Side-chain requirements of a minibinder for the human RTF1 Plus3 domain

A binder that covers a mixed protein surface has to shield nonpolar groups from water without stranding the charges and hydrogen-bonding groups beside them. The site considered here, on the Plus3 domain of human RNA polymerase-associated protein RTF1 homolog, poses this problem: its strands and loops interleave aliphatic and aromatic residues with glycines and polar or charged side chains. All structures and binding outcomes below are computed predictions, unsupported by any affinity measurement.

Target sequence: VSLPEELNRVRLSRHKLERWCHMPFFAKTVTGCFVRIGIGNHNSKPVYRVAEITGVVETAKVYQLGGTRTNKGLQLRHGNDQRVFRLEFVSNQEFTESEFMKWKEAMFSAGMQLPTLDEINKKELSIKEALN

Starting design, a helical minibinder of 94 residues: SGVSPEEAKRQARIFLKLVERAYKLFFWGAEELIEEAENVLRGELDLESVLKDIINFAKRMLANVDEDEVEEIEILEKILSYAQEVLERIRAAR

The two are predicted to dock like this:
Amino acid sequence: VSLPEELNRVRLSRHKLERWCHMPFFAKTVTGCFVRIGIGNHNSKPVYRVAEITGVVETAKVYQLGGTRTNKGLQLRHGNDQRVFRLEFVSNQEFTESEFMKWKEAMFSAGMQLPTLDEINKKELSIKEALN
Amino acid sequence: SGVSPEEAKRQARIFLKLVERAYKLFFWGAEELIEEAENVLRGELDLESVLKDIINFAKRMLANVDEDEVEEIEILEKILSYAQEVLERIRAAR
Repeated sequence: VSLPEELNRVRLSRHKLERWCHMPFFAKTVTGCFVRIGIGNHNSKPVYRVAEITGVVETAKVYQLGGTRTNKGLQLRHGNDQRVFRLEFVSNQEFTESEFMKWKEAMFSAGMQLPTLDEINKKELSIKEALN
Repeated sequence: SGVSPEEAKRQARIFLKLVERAYKLFFWGAEELIEEAENVLRGELDLESVLKDIINFAKRMLANVDEDEVEEIEILEKILSYAQEVLERIRAAR
């Protein structure tokens, strides 16, 4: 993958995660997808990062997510950084060019390969099949 | 601003040590805070702006940690408490 729009094809919004979190096979469906995750502020502006969903785990407490309640968290990876985030911190917006480029840099520094277009196509298809 | 350049550098060094401990525990966002603290040491960023970002970082991470992550909670609460204290002192000095 070389362009942010290629990765945005397998990006999941907070709205999608809210709708899907109670579905069978949620973990299998979302693992390998990507999210734009909010991590704090920098110079009073929100900061987001590109992260791969490497798994789904249970949080210690049930929490409110829009119109539903859940105890599911996403195990997220950004280069060498891995951390569980609750679904509420996922953005509804697409990756920016700057966020995508920083992610590529983090992957390179970690010695990790980027997903190929074939892998993205396969994941996109697997999501469509799981929803039917 | 409300602080001397030497006091800003002293506070930046303290926060650099605290944030580096958070980085070792793999708290996302700590790397950017390390850069901000270093910018205060170089005179390139004001301390109050960095303190606001540190407070937001600590609050966000505390909202995300599980109860059994005791060491993580301890360092985040220390960072939050101290950053709020320093920010209050800066504002009181105006």

Each mutant is made from, and compared with, the best design so far, called the parent. Edits always refer to the binder. The first parent is the starting design, which cannot be placed on the target with confidence.

(1) W28V/S49L ranks lower than the parent. The edits replace a loop tryptophan with a small branched residue and a serine in helix 3 with a hydrophobic one. Neither design has a reliable binding geometry, so contacts cannot explain the difference.

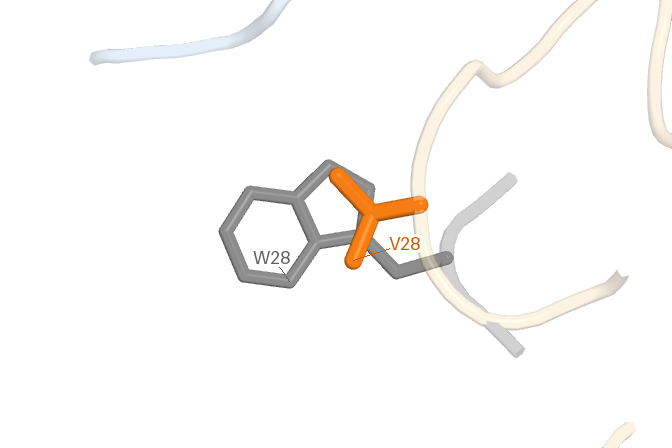
The W28V site, with the parent laid onto the mutant's pose and no target residue near enough to draw; close-ups show the old side chain in gray, the new one in orange and target residues in blue. The close-ups each come from a single predicted structure, whose polar contacts are dashed; some don't hold up in repeat predictions, and the text doesn't count them.

(2) F27P/L33K is predicted to be harmful. Proline removes an aromatic ring and restricts the loop backbone, while lysine puts a charge at a nonpolar position in helix 2. The binder's placement remains uncertain, and the cost cannot be assigned to either edit.

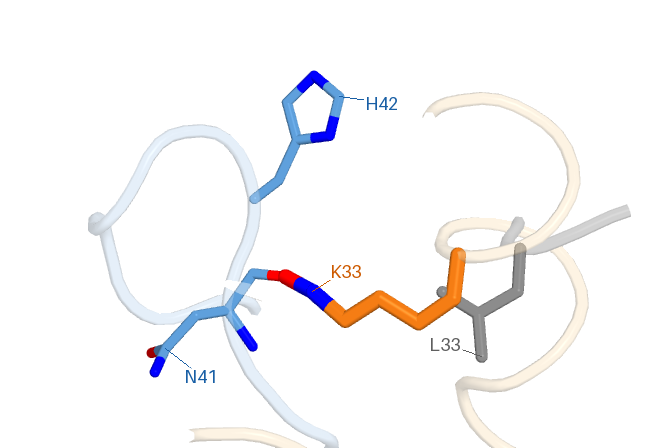
Binder edit L33K with target residues N41 and H42.

(3) With F27Q/E36D/D53L, predicted affinity falls. The loop becomes more polar, an acidic side chain in helix 2 is shortened, and another in helix 3 gives way to leucine. There is again no dependable interface to interpret, and the starting design remains the parent.

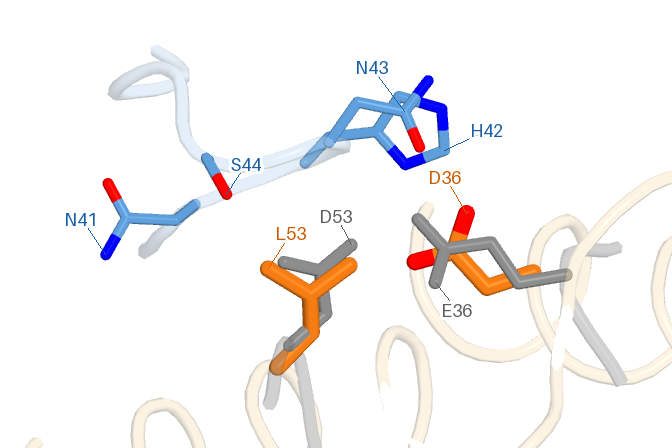
D53L and E36D beside target residues N41, H42, N43 and S44.

(4) E32L/V86L is predicted to stabilize the complex greatly. The binder now adopts a defined pose, in which L32 of helix 2 rests against target I39, H42 and V47. Leucine suits this largely nonpolar patch, where a glutamate would have to shed water with little compensation. Binder L86, in helix 4, makes no persistent contact with the target. E32L is therefore the likelier cause, although V86L could act through the binder's fold. Both edits are carried forward.

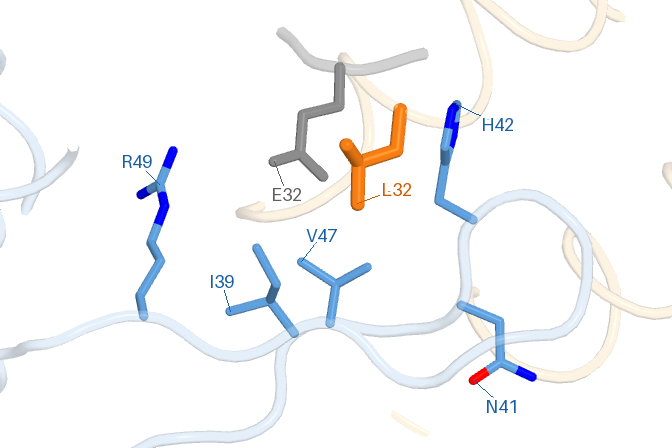
E32L among target residues I39, N41, H42, V47 and R49.

(5) F27A/A63S ranks far lower than the new parent. Binder F27 lies against target R83, whereas alanine only grazes target R49 and D81. Binder S63 keeps the backbone hydrogen bond to target R86 but loses alanine's packing against R86 and F89, and binder W28 parts from target I39. New contacts elsewhere, including binder M61 with target F85, apparently do not repay the lost packing.

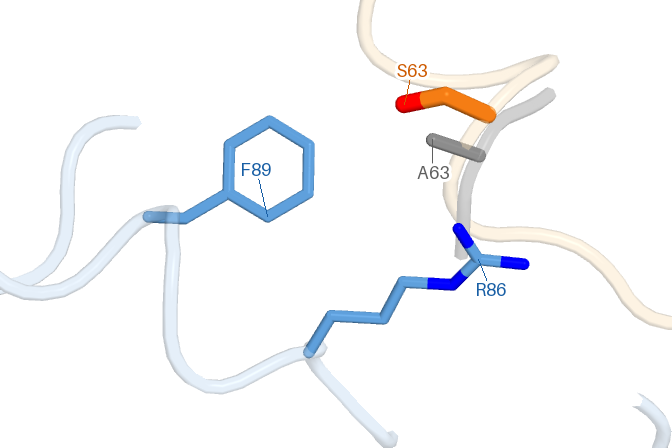
A63S next to target R86 and F89.

(6) The modelled interaction gets much weaker with E35S/E36S/E71D. In the parent, binder E36 leans on target H42 and hydrogen-bonds to the backbone of target N43. Binder E35 merely brushes that histidine, and E71 has no lasting target partner. The mutant has no well-defined pose. Serine's short reach at position 36 is a plausible cause, though two adjacent serines may also weaken helix 2.

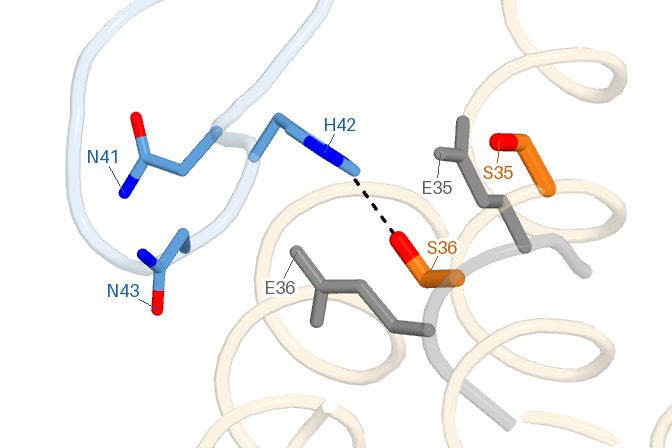
E36S and E35S with target N41, H42 and N43.

(7) W28V/D66Y is predicted to destabilize the complex severely. The parent's W28 reaches from its loop into a broad pocket formed by target I37, I39, R49, A51, L76, R77, H78, D81, Q82, R83 and F85. Binder D66 hydrogen-bonds to the backbone of target A60. Valine probably fills too little of the pocket, but tyrosine may add a cost of its own, and the mutant cannot be positioned reliably enough to tell.

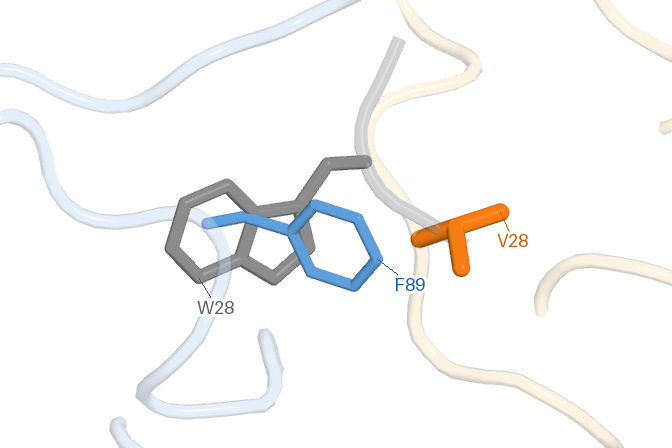
W28V with target F89, the parent being superimposed on the mutant's pose.

(8) Predicted affinity falls sharply for E31Y/R60Y. Binder E31 forms a salt bridge with target R49 in the parent, while binder R60 hydrogen-bonds to the backbone of target G38 and lies against target F89. With tyrosine at both positions, no convincing pose remains. The missing charge pair and the difficulty of fitting two rigid rings are both reasonable explanations.

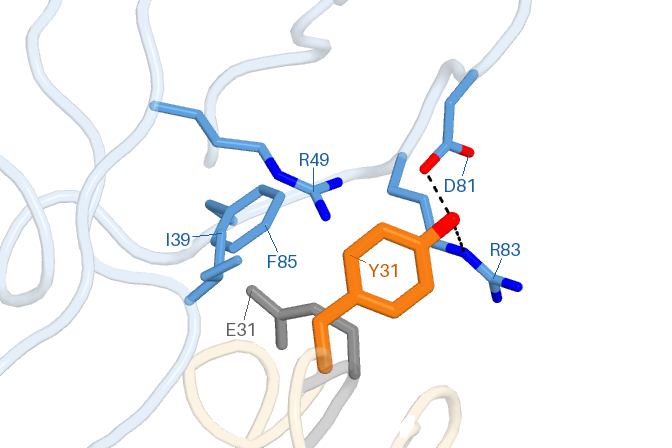
E31Y with target I39, R49, D81, R83 and F85, the parent being overlaid on the mutant's pose.

(9) E36H/E67K is predicted to be very harmful. Histidine replaces the glutamate that engages target H42 and N43. Lysine reverses the charge of binder E67, which pairs with target K61 in the parent, and so could turn attraction into repulsion. The mutant's placement is uncertain, and either edit could be responsible.

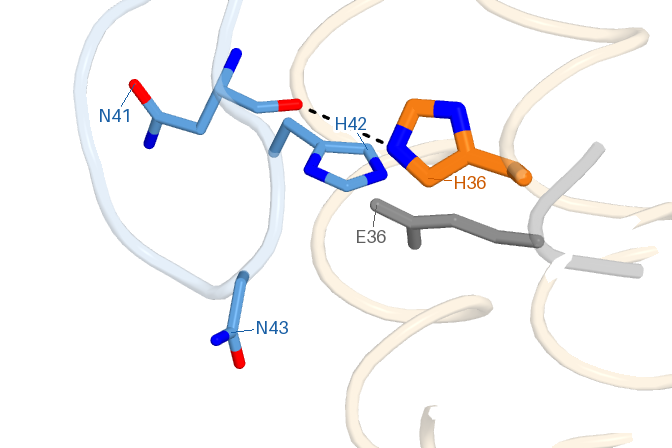
E36H alongside target N41, H42 and N43.

(10) E36N/D66W ranks far below the parent. Asparagine can form hydrogen bonds, but it is neutral and shorter than glutamate and may not reach the backbone of target N43. Tryptophan puts a bulky ring where binder D66 bonds to the backbone of target A60. Two separate parts of the interface change at once, and the binder no longer settles into a credible pose.

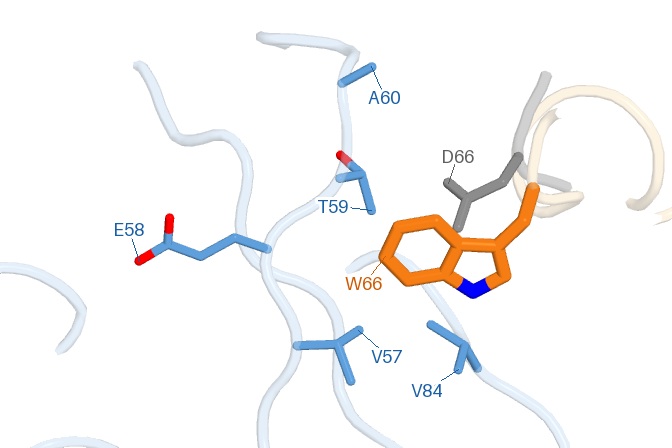
D66W with target V57, E58, T59, A60 and V84.

(11) F26G/E36M makes the modelled interaction much weaker. Binder M36 still touches target H42 but lacks the hydrogen bond to target N43, which suggests that length alone does not substitute for glutamate. Binder G26 loses the backbone hydrogen bond to target R83 and only skims target D81. Binder E31 also leaves target R49 and sits close to the like charge of D81. A more flexible loop may permit this rearrangement, whose cost seems to exceed the value of new hydrogen bonds from binder W28 and N39.

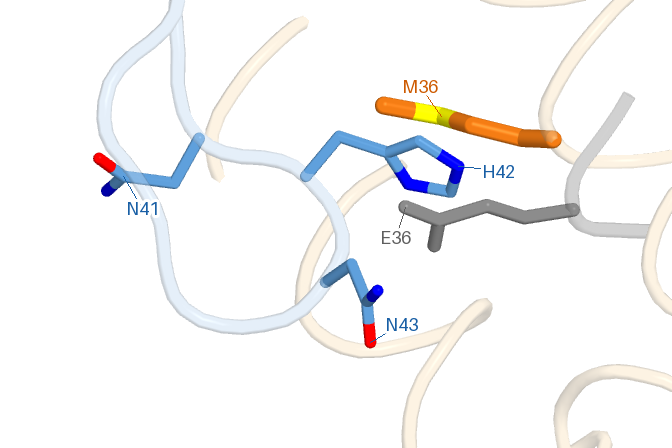
E36M near target N41, H42 and N43.

(12) L32H/N64L is predicted to destabilize the complex strongly. Histidine brings a polar ring to the patch of target I39, H42 and V47 that leucine covers. The parent's N64 both contacts target F85 and F89 and hydrogen-bonds to the backbone of target R86, a dual role that a leucine side chain cannot fill. No trustworthy pose is found, and each mismatch may contribute.

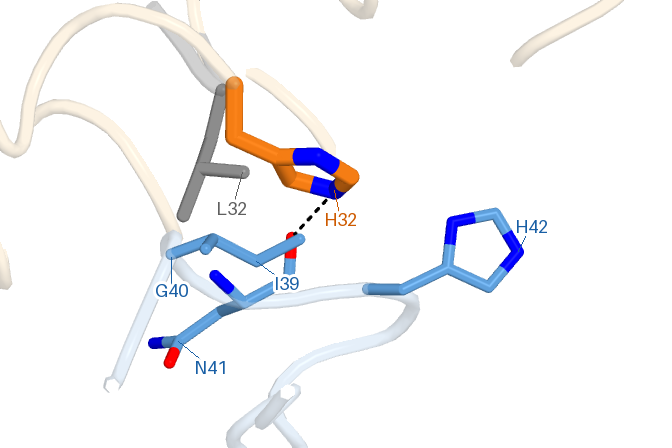
L32H with target I39, G40, N41 and H42, the parent being laid onto the mutant's pose.

(13) For W28F/E31D/A63S, predicted affinity falls steeply. Binder F28 retains part of the pocket but loses target L76, R77, Q82, R83 and F85, although binder F27 picks up L76 and Q82. Binder D31 keeps the salt bridge to target R49 and adds one to target K102, while S63 scarcely reaches target R86 and F89. Binder L32, E36 and D53 also lose contacts. The extra charge pair evidently does not offset what looks like a general loosening of the fit.

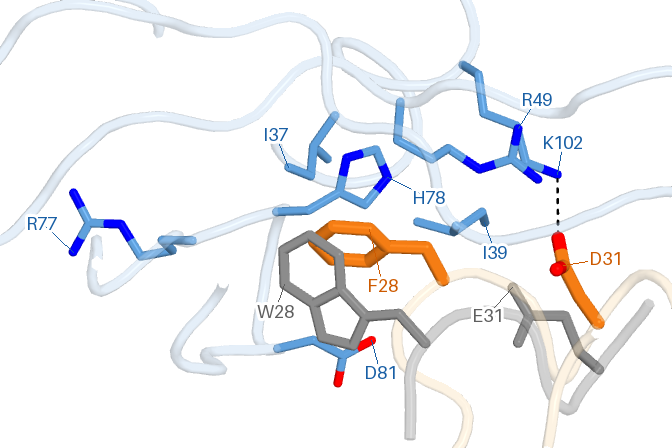
W28F and E31D among target I37, I39, R49, R77, H78, D81 and K102.

(14) E35T/N56Y ranks much lower. Threonine, like the glutamate before it, makes only glancing contact with target H42. Binder Y56 packs against target G40 and N41, which asparagine hardly reaches. Elsewhere, however, binder F27, W28 and L32 lose contact with target R83, R49 and H42, respectively, while a few other contacts form. The larger ring may gain its local packing by shifting the binder, though a helix-weakening effect of threonine is also possible.

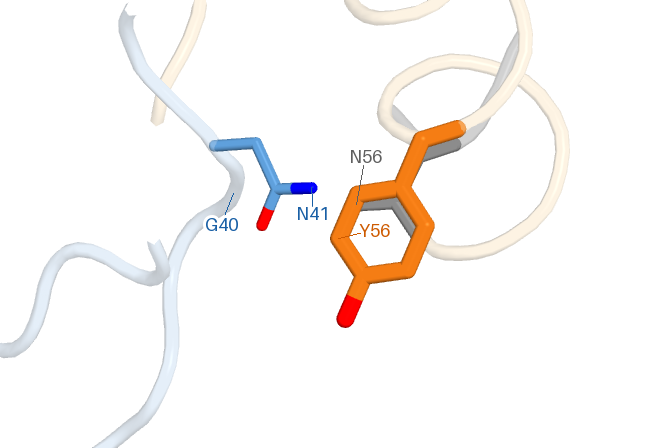
N56Y beside target G40 and N41.

(15) F26I/D66L is predicted to be helpful. Both loop positions trade a hydrogen bond for packing. Binder I26 lies against target R83 in place of the earlier backbone bond, and L66 meets target V84 instead of bonding to the backbone of target A60. Binder R60 gains contact with target I39 and G40, F27 moves from target R83 to D81, and W28 loses target I37. Covering nonpolar surface may be worth more here than hydrogen bonds for which water competes. The two edits, whose effects are not separated, both pass into the parent.

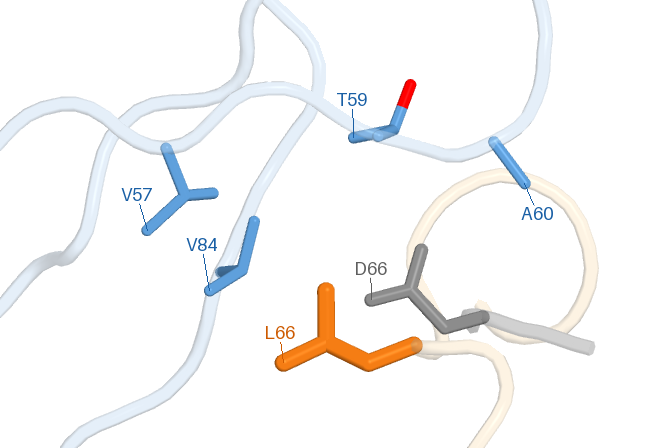
D66L with target V57, T59, A60 and V84.

(16) I26Q/W28I/N56L is predicted to be harmless, ranking about level with the parent. Binder I28 touches target R49, L76, H78, D81 and F85, a smaller footprint than tryptophan's. Binder Q26 leaves target R83, contacts D81 and hydrogen-bonds to the target backbone at N80 and Q82, while L56 settles against target G40 and N41. These additions may compensate for the smaller pocket residue, so tryptophan is replaceable in at least this setting. The parent is retained.

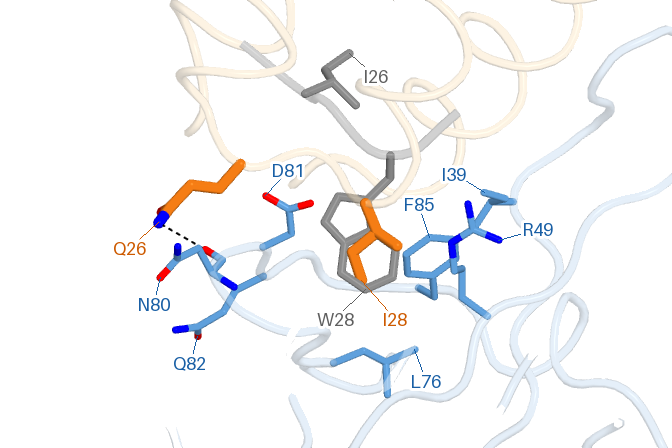
W28I and I26Q with target I39, R49, L76, N80, D81, Q82 and F85.

(17) The modelled interaction becomes far weaker with D53S/E69Q. Binder D53 lies against target N41 and hydrogen-bonds to the backbone of target N43 and S44, whereas serine makes no sustained contact. Binder E69 forms a salt bridge with target R83, which the neutral glutamine only brushes. Binder I26 and E36 also lose their packing against target R83 and H42, respectively. Both carboxylates plausibly help to hold the binder in register, but their shares are unknown.

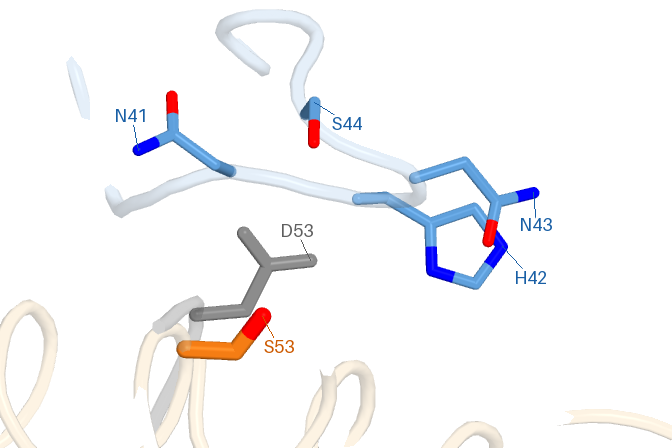
D53S near target N41, H42, N43 and S44.

(18) R60I/E72Y ranks lower. Binder I60 keeps contact with target I39 and F89 but gives up arginine's packing on target G38 and G40 and its hydrogen bond to the G38 backbone. Binder Y72 presses against target R83, which glutamate hardly touches, while I26 loses its own contact with that arginine. The cost could reflect competition for R83 or the changes at position 60; the contacts do not distinguish between them.

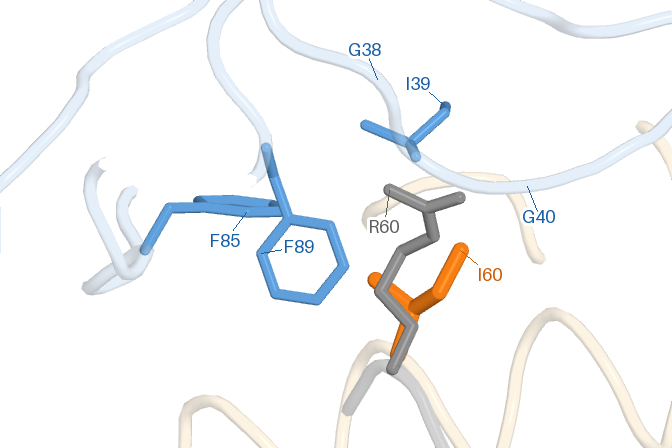
R60I with target G38, I39, G40, F85 and F89.

(19) With F27P/F57W/R60I, predicted affinity rises. Binder P27 maintains contact with target D81 and gains a backbone hydrogen bond to target R49, perhaps because proline holds the loop in a suitable shape. Binder W57 only grazes target I39, where phenylalanine had no steady contact, and I60 retains just target F89. Nearby, binder M61 now packs against target I39 and R83, and N56 hydrogen-bonds to target N41, suggesting that helix 3 seats differently. F27P and R60I each also occur in a lower-ranked mutant, so their value may depend on the accompanying residues, and no single edit can be credited. All three are kept.

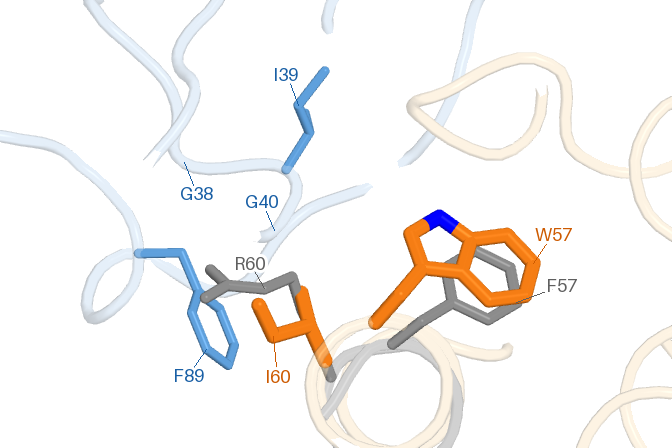
R60I and F57W with target G38, I39, G40 and F89.

Mutant 19 is the best design overall and ranks far higher than the start, from which it differs by F26I/F27P/E32L/F57W/R60I/D66L/V86L. Its interface is predicted with confidence.

Final sequence: SGVSPEEAKRQARIFLKLVERAYKLIPWGAELLIEEAENVLRGELDLESVLKDIINWAKIMLANVLEDEVEEIEILEKILSYAQELLERIRAAR

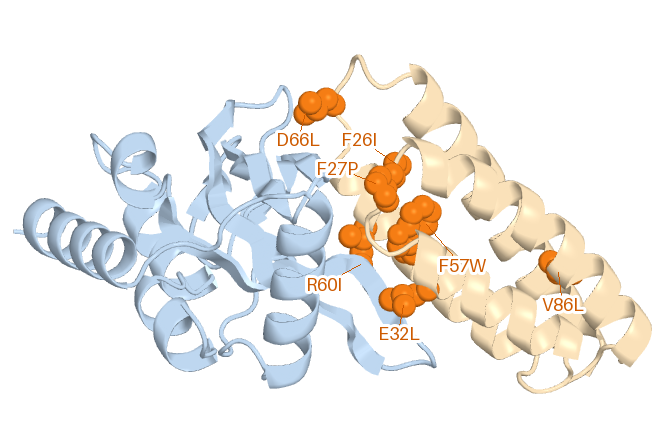
The whole final complex, with the target in pale blue, the binder in pale orange and the side chains that differ from the start as orange spheres.

The predictions favor a binder that covers the target's strands with nonpolar side chains. A large hydrophobic residue at binder position 28 occupies the pocket around target I39, L76, H78 and F85; tryptophan serves in the best design, and isoleucine is tolerated alongside two other edits. Leucine at 32 covers target H42 and V47, while I26, P27 and L66 meet target R83, D81 and V84, respectively. On helix 3, binder I60, M61, A63 and N64 cover target F85 and F89, with A63 and N64 also hydrogen-bonding to target R86.

Around this center, the predictions favor acidic side chains with specific partners: binder E31 and E69 for target R49 and R83, and binder E36 and D53 for the backbone of the target loop at N43 and S44. The changes to avoid are inferred from combined edits. They include removing those carboxylates, placing a charged or polar residue at 32, valine or phenylalanine at 28, glycine at 26, serine at 63 or leucine at 64, and putting bulky aromatic rings at 56, 60 or 66, where smaller aliphatic residues can be accommodated.